# Side-chain replacements in a minibinder against an archaeal NifU family protein

The target is an archaeal SUF system NifU family Fe-S cluster assembly protein.

Target sequence: MSEQDQLTEEQEIYKENIIDHYKNPHNKCKLKNSTHTEKGINPMCGDHIVIYLHVTNDTITDVSFEGDGCAISQASISLLTDAIKGKKVTDALKLTESDIYELLGIPISHTRRKCALLSLTTLKKALE

Starting binder sequence: NEEEDEKMLLKMFLMEDMLHEMVYKYEQMGDSKKVQETLKMLREMMKMMKEMAKMLRDYMPSN

A model of the two together, with the target as the first chain:
């Protein structure tokens, strides 16, 4: 933090992708007609989410989440749910760590990987 | 103002990053009672930072 007191371009992207999705998350609600529900927990930082999916004919027709946690984990699941709405289950299962980092738009340190990837690991468990 | 509140949120998130690095380092230092007490304090600080960020967010207007 002391090494980066002034805002950088990366910190401005952090503001747009992380802060905006933390303040106004997309798809954060319970889904009454879910076909798949999965809970994810990151014990290192106490983050937790629940993903709700409605899947019809290999298509994710609706998706939502609930939970609480750090800005990175909340923004990650908010961005991921936007990315997978309408997507085929088979395509969603092909998502990688790199895809999540690209959604976030900032470098993710080794120590924050679990926060960033809680969304993806929970999604893949929901679709197993 | 909103710009200052958003800068405060950014600073709080960067501090959370630092706390995560400190937890990682202390987890590598073994299981002494002093280390475990320090880890407990750091985890409580992370919890408090999350709650403060949530309160600031709830105070800010939605766009």
């Amino acid at each position: 933090m002391s090494e980066q007191d002034q805002l950088t371009e990366e910190q401005e992207i952090y503001k747009e992708n992380i802060i905006d999705h933390y303040k106004n998350p997309h798809n954060k609600c319970k889904l009454k007609n879910s076909t798949h529900t999965e809970k994810g927990i990151n014990p290192m930082c106490g983050d937790h989410i629940v993903i709700y999916l409605h899947v019809t004919n290999d298509t994710i027709t609706d998706v939502s989440f609930e939970g609480d946690g750090c800005a990175i984990s909340q923004a990650s699941i908010s961005l991921l749910t936007d990315a997978i709405k309408g997507k085929k289950v088979t395509d969603a299962l092909k998502l990688t760590e790199s895809d999540i980092y690209e959604l976030l738009g900032i470098p993710i340190s080794h120590t924050r990987r679990k926060c960033a990837l809680l969304s993806l690991t929970t999604l893949k468990k929901a679709l197993e | 103002n909103e710009e200052e509140d958003e800068k405060m949120l950014l600073k709080m998130f960067l501090m959370e990053d630092m706390l995560h690095e400190m937890v990682y380092k202390y987890e590598q230092m073994g299981d002494s009672k002093k280390v475990q007490e320090t880890l407990k304090m750091l985890r409580e600080m992370m919890k408090m930072m999350k709650e403060m960020a949530k309160m600031l967010r709830d105070y800010m207007p939605s766009n």

All structures here are computed, and every statement about binding is a prediction drawn from scoring a modelled interface, not a measurement.

(1) The first variant is N1→S/K50→P. Binder N1 has no steady contact, while K50, in helix 2, pairs with target D47, hydrogen-bonds to the C45 backbone and rests against C70. Predicted affinity falls sharply from that of the starting design, which remains the reference. No reliable pose emerges, plausibly because proline both removes these interactions and disturbs the helix.

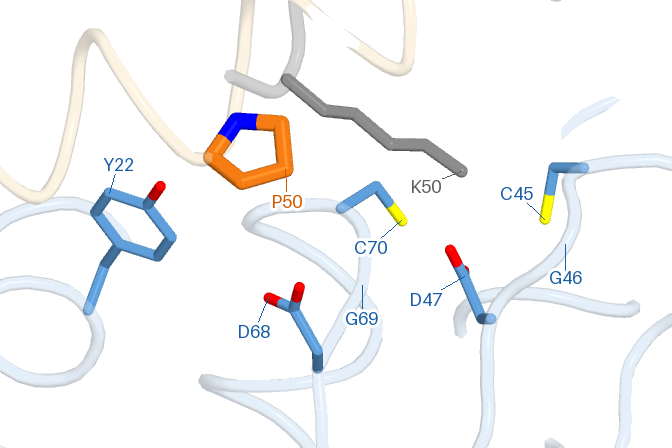
K50→P overlaid on the reference pose, with the old side chain gray, the new one orange, and target residues including C45, D47 and C70 blue. These views use one predicted model apiece and draw its polar contacts as dashes; some don't hold up in repeat predictions, and the text doesn't count them.

(2) E6→D/E21→D shortens two acidic side chains in the binder. E6 forms salt bridges with target K15 and K23 but lies near the like-charged D20, and binder E21 hydrogen-bonds to target T111. The pair is predicted to be neutral and is not retained. Both aspartates reproduce the old contacts, so the extra length appears unnecessary.

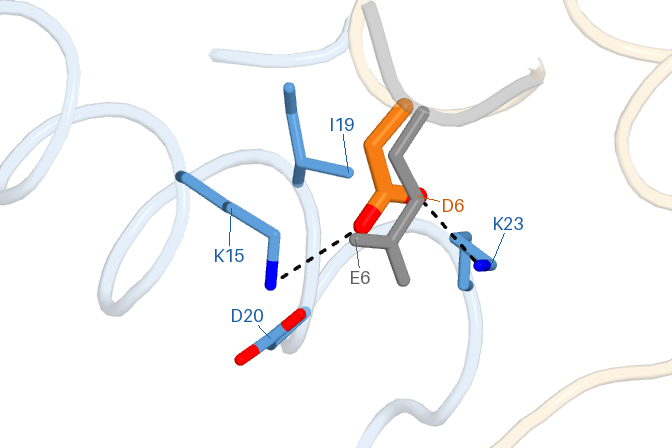
E6→D beside target K15, I19, D20 and K23.

(3) In E21→D/R57→Q, the replaced residues touch target T111 (E21) and target Y22 and K23 (R57). The variant ranks lower, and its placement is uncertain. Since E21→D is tolerated in variant 2, the likelier cause is the loss of arginine's long, charged side chain.

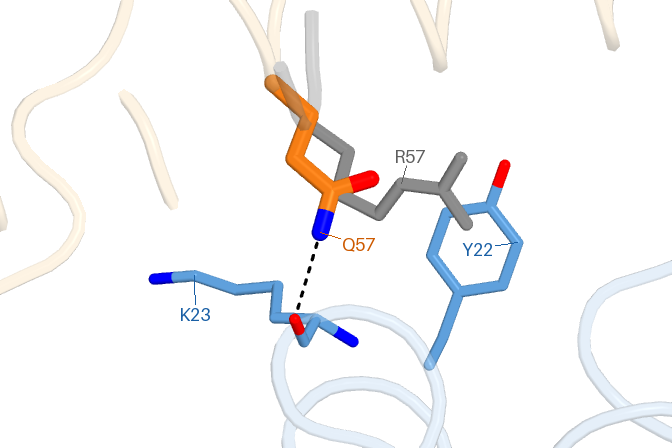
R57→Q with target Y22 and K23.

(4) A53→M/K54→A alters neighbours in helix 2. A53 only grazes target Y22, whereas K54 shares a backbone hydrogen bond with it and a salt bridge with target D68. Predicted affinity rises, and this variant becomes the reference. M53 lies against Y22, A54 keeps the hydrogen bond without the salt bridge, and binder F13 trades target Y22 for I18 and I72. Better nonpolar packing may explain the gain, though neither replacement is isolated.

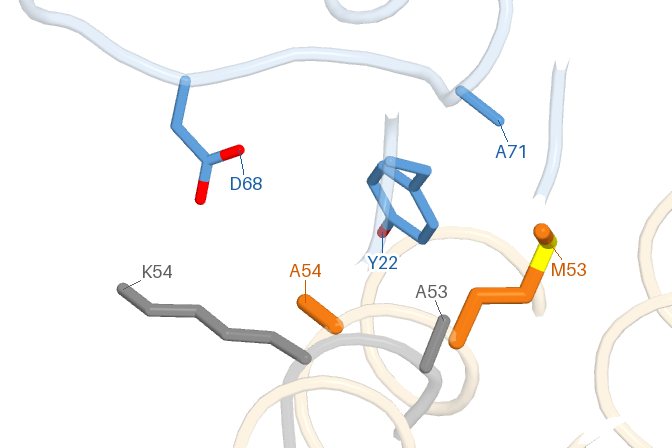
A53→M/K54→A near target Y22, D68 and A71.

(5) L9→I/F13→L changes a leucine touching target I19 and K23 and a phenylalanine set among target Y14, I18, I19, I72 and I106. The result is expected to be a much weaker binder. It cannot be placed with confidence, which suggests that this nonpolar surface needs a particular size or shape at one or both positions.

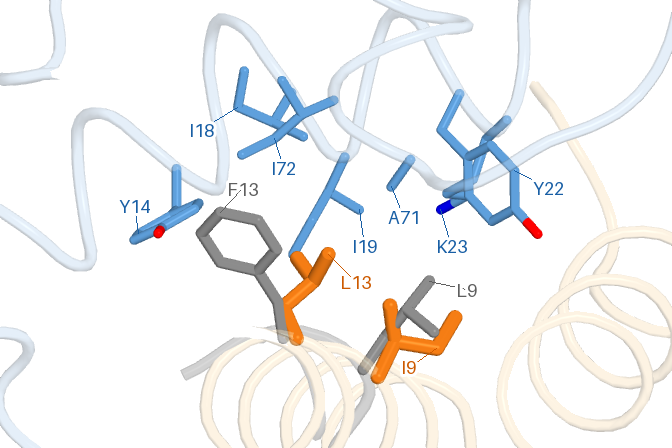
L9→I/F13→L among target Y14, I18, I19, K23 and I72.

(6) F13→Y/E16→D adds a hydroxyl to the ring in that isoleucine cluster and shortens binder E16, which scarcely reaches target C70 and R112. This variant is inferior by the score. D16 gains a salt bridge with R112, but Y13 contacts target K15, I72 and R112, leaving I18, I19 and I106. The hydroxyl probably suits the nonpolar cluster poorly.

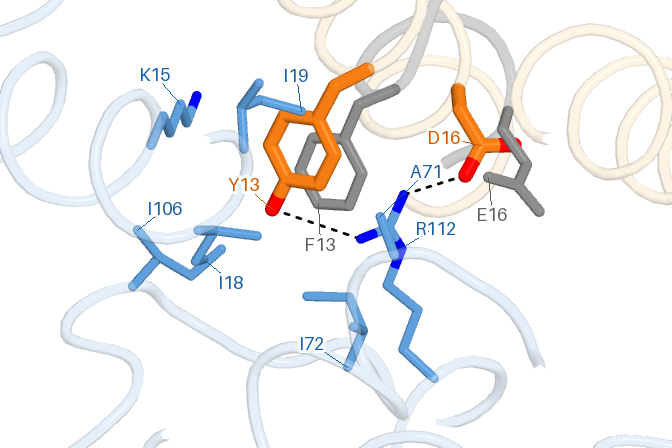
F13→Y/E16→D with target K15, I18, I19, I72 and R112.

(7) E16→D/M60→K repeats the shortening near target R112 and replaces a methionine resting on target K23. Predicted affinity is essentially unchanged, and the reference stands. D16 again pairs with R112, while K60 has no lasting contact. Unless these effects cancel, both replacements are tolerated, pointing to tyrosine as the liability in variant 6.

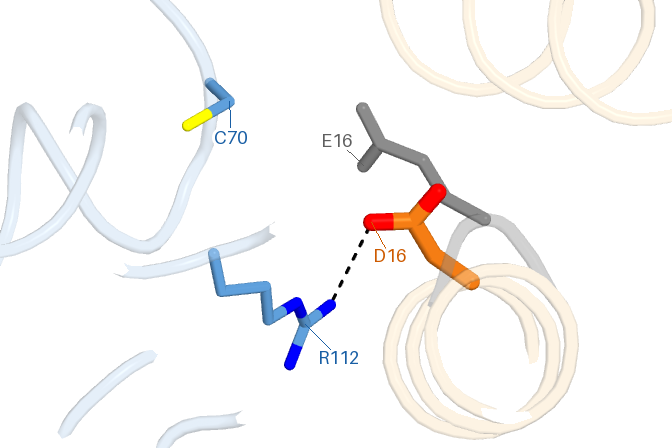
E16→D beside target C70 and R112.

(8) L14→K/Y24→G removes a leucine lying against target Y14 and a tyrosine lying against target H110 and T111. The combination is predicted to be beneficial and is carried forward. Binder K14 forms a salt bridge with target E12 and, like binder L10 and F13, now touches target K15. G24 hardly meets the target, but binder H20 gains a backbone hydrogen bond with T111. The new charge pair, the reduced bulk or both could be responsible.

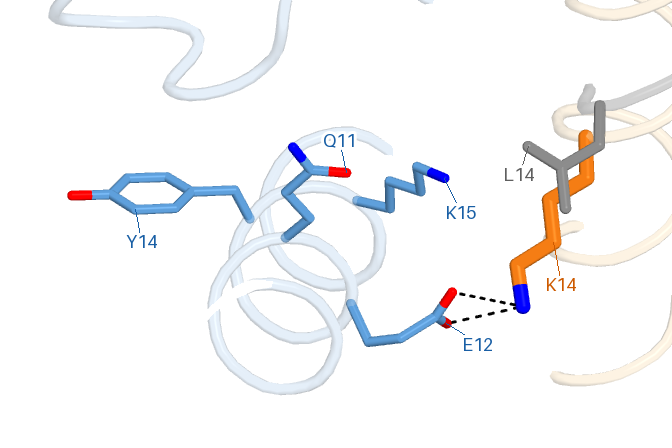
L14→K with target Q11, E12, Y14 and K15.

(9) F13→Y/K50→Y puts tyrosine in place of both the phenylalanine among the target's isoleucines and the lysine engaging target C45, D47 and C70. Predicted affinity falls. Y13 loses target I18, A71 and I106, while Y50 touches C45 and C70 without the hydrogen bond or salt bridge. Either loss may account for the decline.

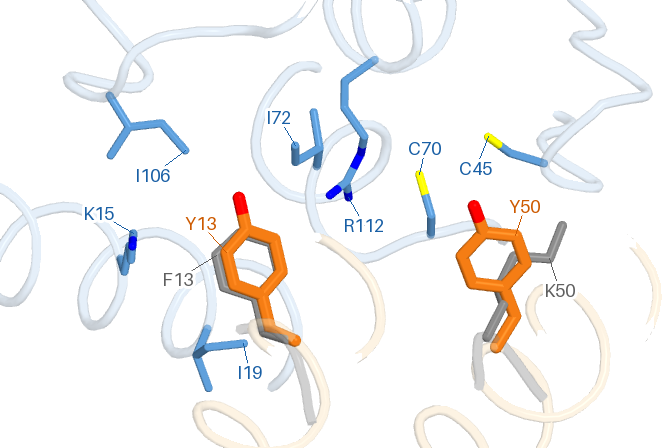
F13→Y/K50→Y with target K15, I19, C45, C70 and I72.

(10) In D17→R/M53→I, the outgoing aspartate pairs with target R112 and the methionine covers target Y22. The variant ranks far lower, with no dependable pose. Repulsion between the two arginines is a likely reason, and branched isoleucine may also fit Y22 less well.

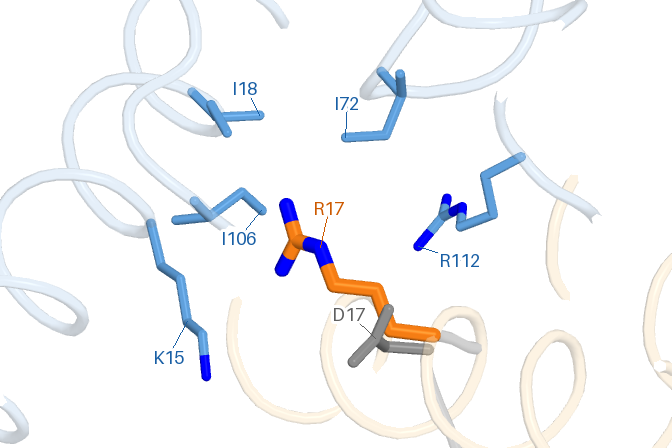
D17→R overlaid on the reference pose, near target K15, I72, I106 and R112.

(11) E2→D/E16→Y affects two salt bridges in the current reference, from binder E2 to target K23 and from binder E16 to target R112. It is predicted to be strongly deleterious, and no trustworthy complex is obtained. Because position 16 accepts aspartate in variant 7, a bulky, uncharged ring there is a reasonable suspect, although E2→D may contribute.

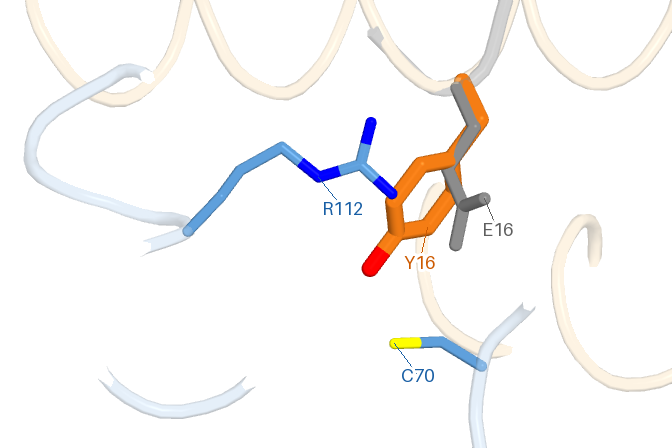
E16→Y overlaid on the reference pose, beside target C70 and R112.

(12) D17→W/M53→A revisits the binder's partners for target R112 and Y22, respectively. Predicted affinity falls steeply. The binder shifts, with W17 against target I72 and R112, A53 barely reaching Y22, and binder F13 moving from target K15 and I18 to Y22. New hydrogen bonds from binder E21 to target S109 and T111 apparently cannot repay the lost salt bridge and packing.

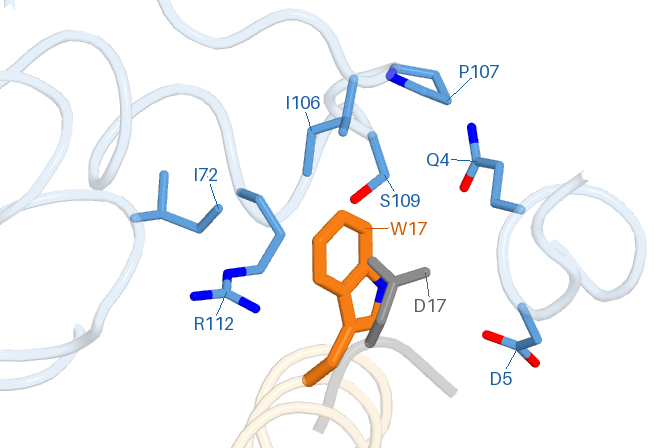
D17→W among target I72, I106, S109 and R112.

(13) E16→K/D17→I replaces both binder carboxylates that pair with target R112. By the score, the variant is far inferior. Its position on the target is unresolved, consistent with R112 needing acidic partners and instead meeting a positive charge and a hydrocarbon.

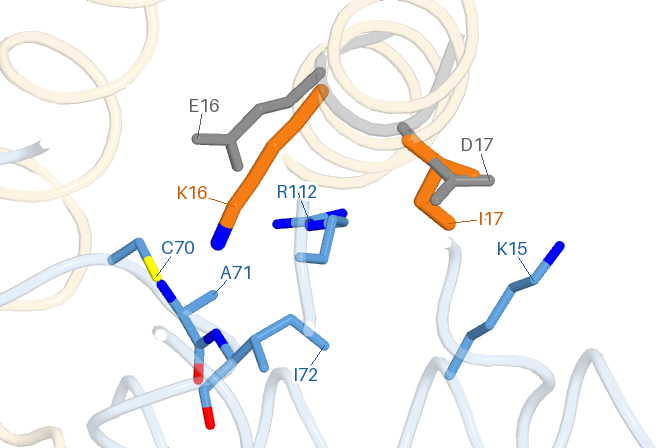
E16→K/D17→I overlaid on the reference pose, near target C70, I72 and R112.

(14) E6→F/P61→Q replaces a glutamate that pairs with target K23 close to target D20, and a proline with no steady contact. Predicted affinity rises greatly, making this the reference. F6 lies across target E16, I19 and D20, Q61 hydrogen-bonds to the K23 backbone, and binder L10 gains contact with target E16. Added packing, relief of repulsion with D20 and the new hydrogen bond may all help, but their shares cannot be separated.

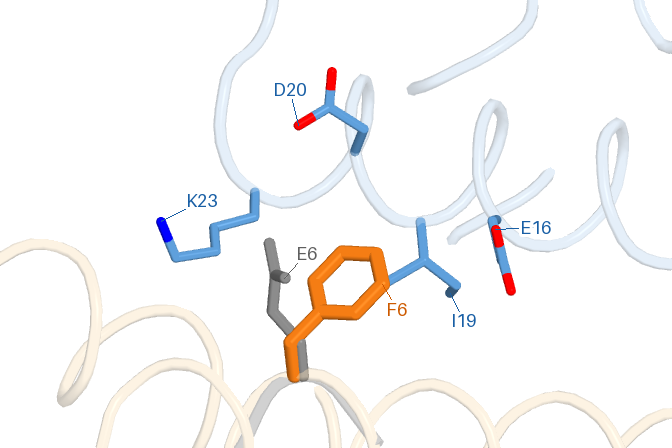
E6→F with target E16, I19, D20 and K23.

(15) E16→F/R57→L makes two charged binder positions nonpolar. E16 pairs with target R112, while R57 lies along target Y22 and K23, near the like-charged K28, and in this reference forms a salt bridge with D68. A much weaker binder is expected. No convincing pose is found, possibly because neither new side chain can sustain a salt bridge.

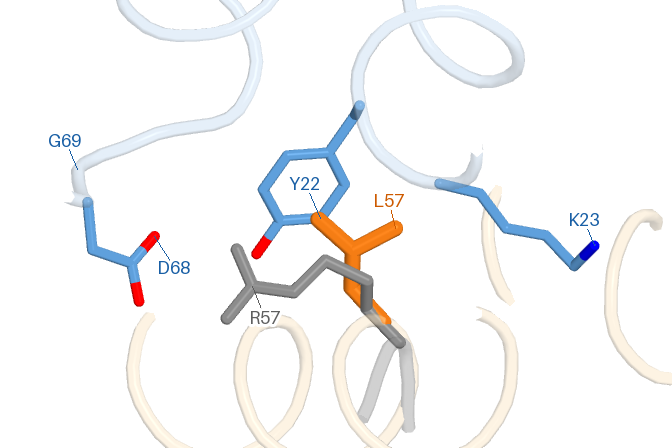
R57→L overlaid on the reference pose, with target Y22, K23, D68 and G69.

(16) L9→Y/A54→I enlarges a leucine touching target I19 and Y22 and an alanine sharing a backbone hydrogen bond with Y22. The variant ranks far below the reference and has no reliable placement. Crowding around Y22 is one possibility. Position 54 accommodates lysine in the starting design, so any penalty there would more likely reflect branching than size alone.

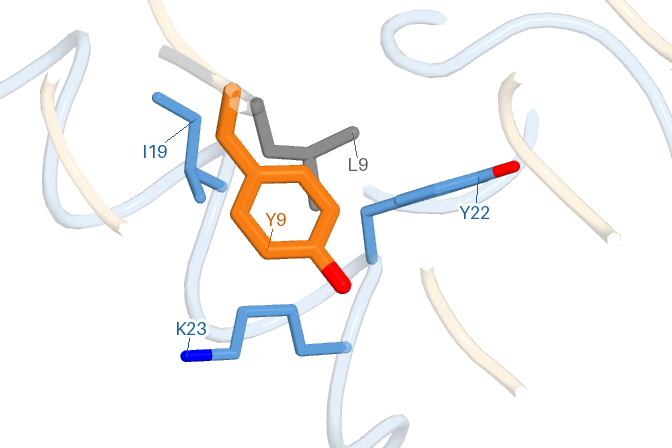
L9→Y beside target I19, Y22 and K23.

(17) E2→K/R57→E reverses the charges of the binder residues paired with target K23 and D68, respectively. The change is predicted to be severely deleterious. The complex cannot be modelled with confidence, presumably because two attractions become repulsions.

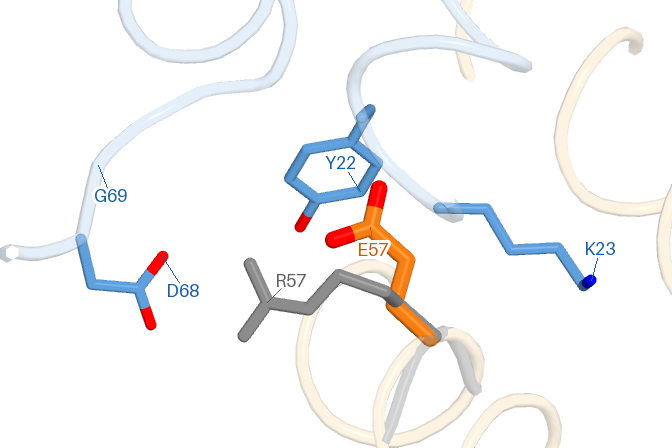
R57→E overlaid on the reference pose, near target Y22, K23 and D68.

The best design overall is variant 14, which carries E6→F/L14→K/Y24→G/A53→M/K54→A/P61→Q. It ranks far higher than the starting design, and its interface is predicted with confidence.

Final binder sequence: NEEEDFKMLLKMFKMEDMLHEMVGKYEQMGDSKKVQETLKMLREMMKMMKEMMAMLRDYMQSN

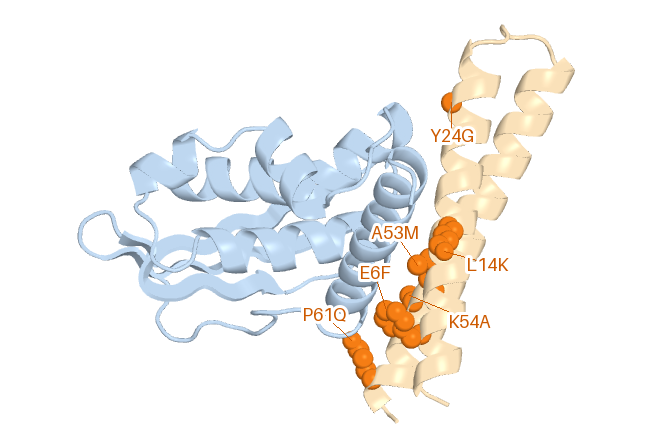
The final complex, with the target pale blue, the binder pale orange and side chains that differ from the start as orange spheres.

The predictions favor a nonpolar centre bordered by matched charges, although the paired replacements make each positional preference an inference. On binder helix 1, they favor phenylalanine at 6 and leucine at 9 against target I19, and phenylalanine at 13 among target I18, I19, I72 and I106. Acidic residues at 16 and 17 suit target R112, and lysine at 14, favored together with glycine at 24, meets target E12. Glutamate at 2 pairs with target K23.

On helix 2, the favored residues are lysine at 50 for target D47 and C45, methionine at 53 with alanine at 54 around target Y22, arginine at 57 for target Y22 and D68, and glutamine at 61 for the target K23 backbone. The predictions argue against leucine or tyrosine at 13, non-acidic residues facing R112, proline or tyrosine at 50, loss of arginine at 57, and tyrosine at 9 combined with isoleucine at 54.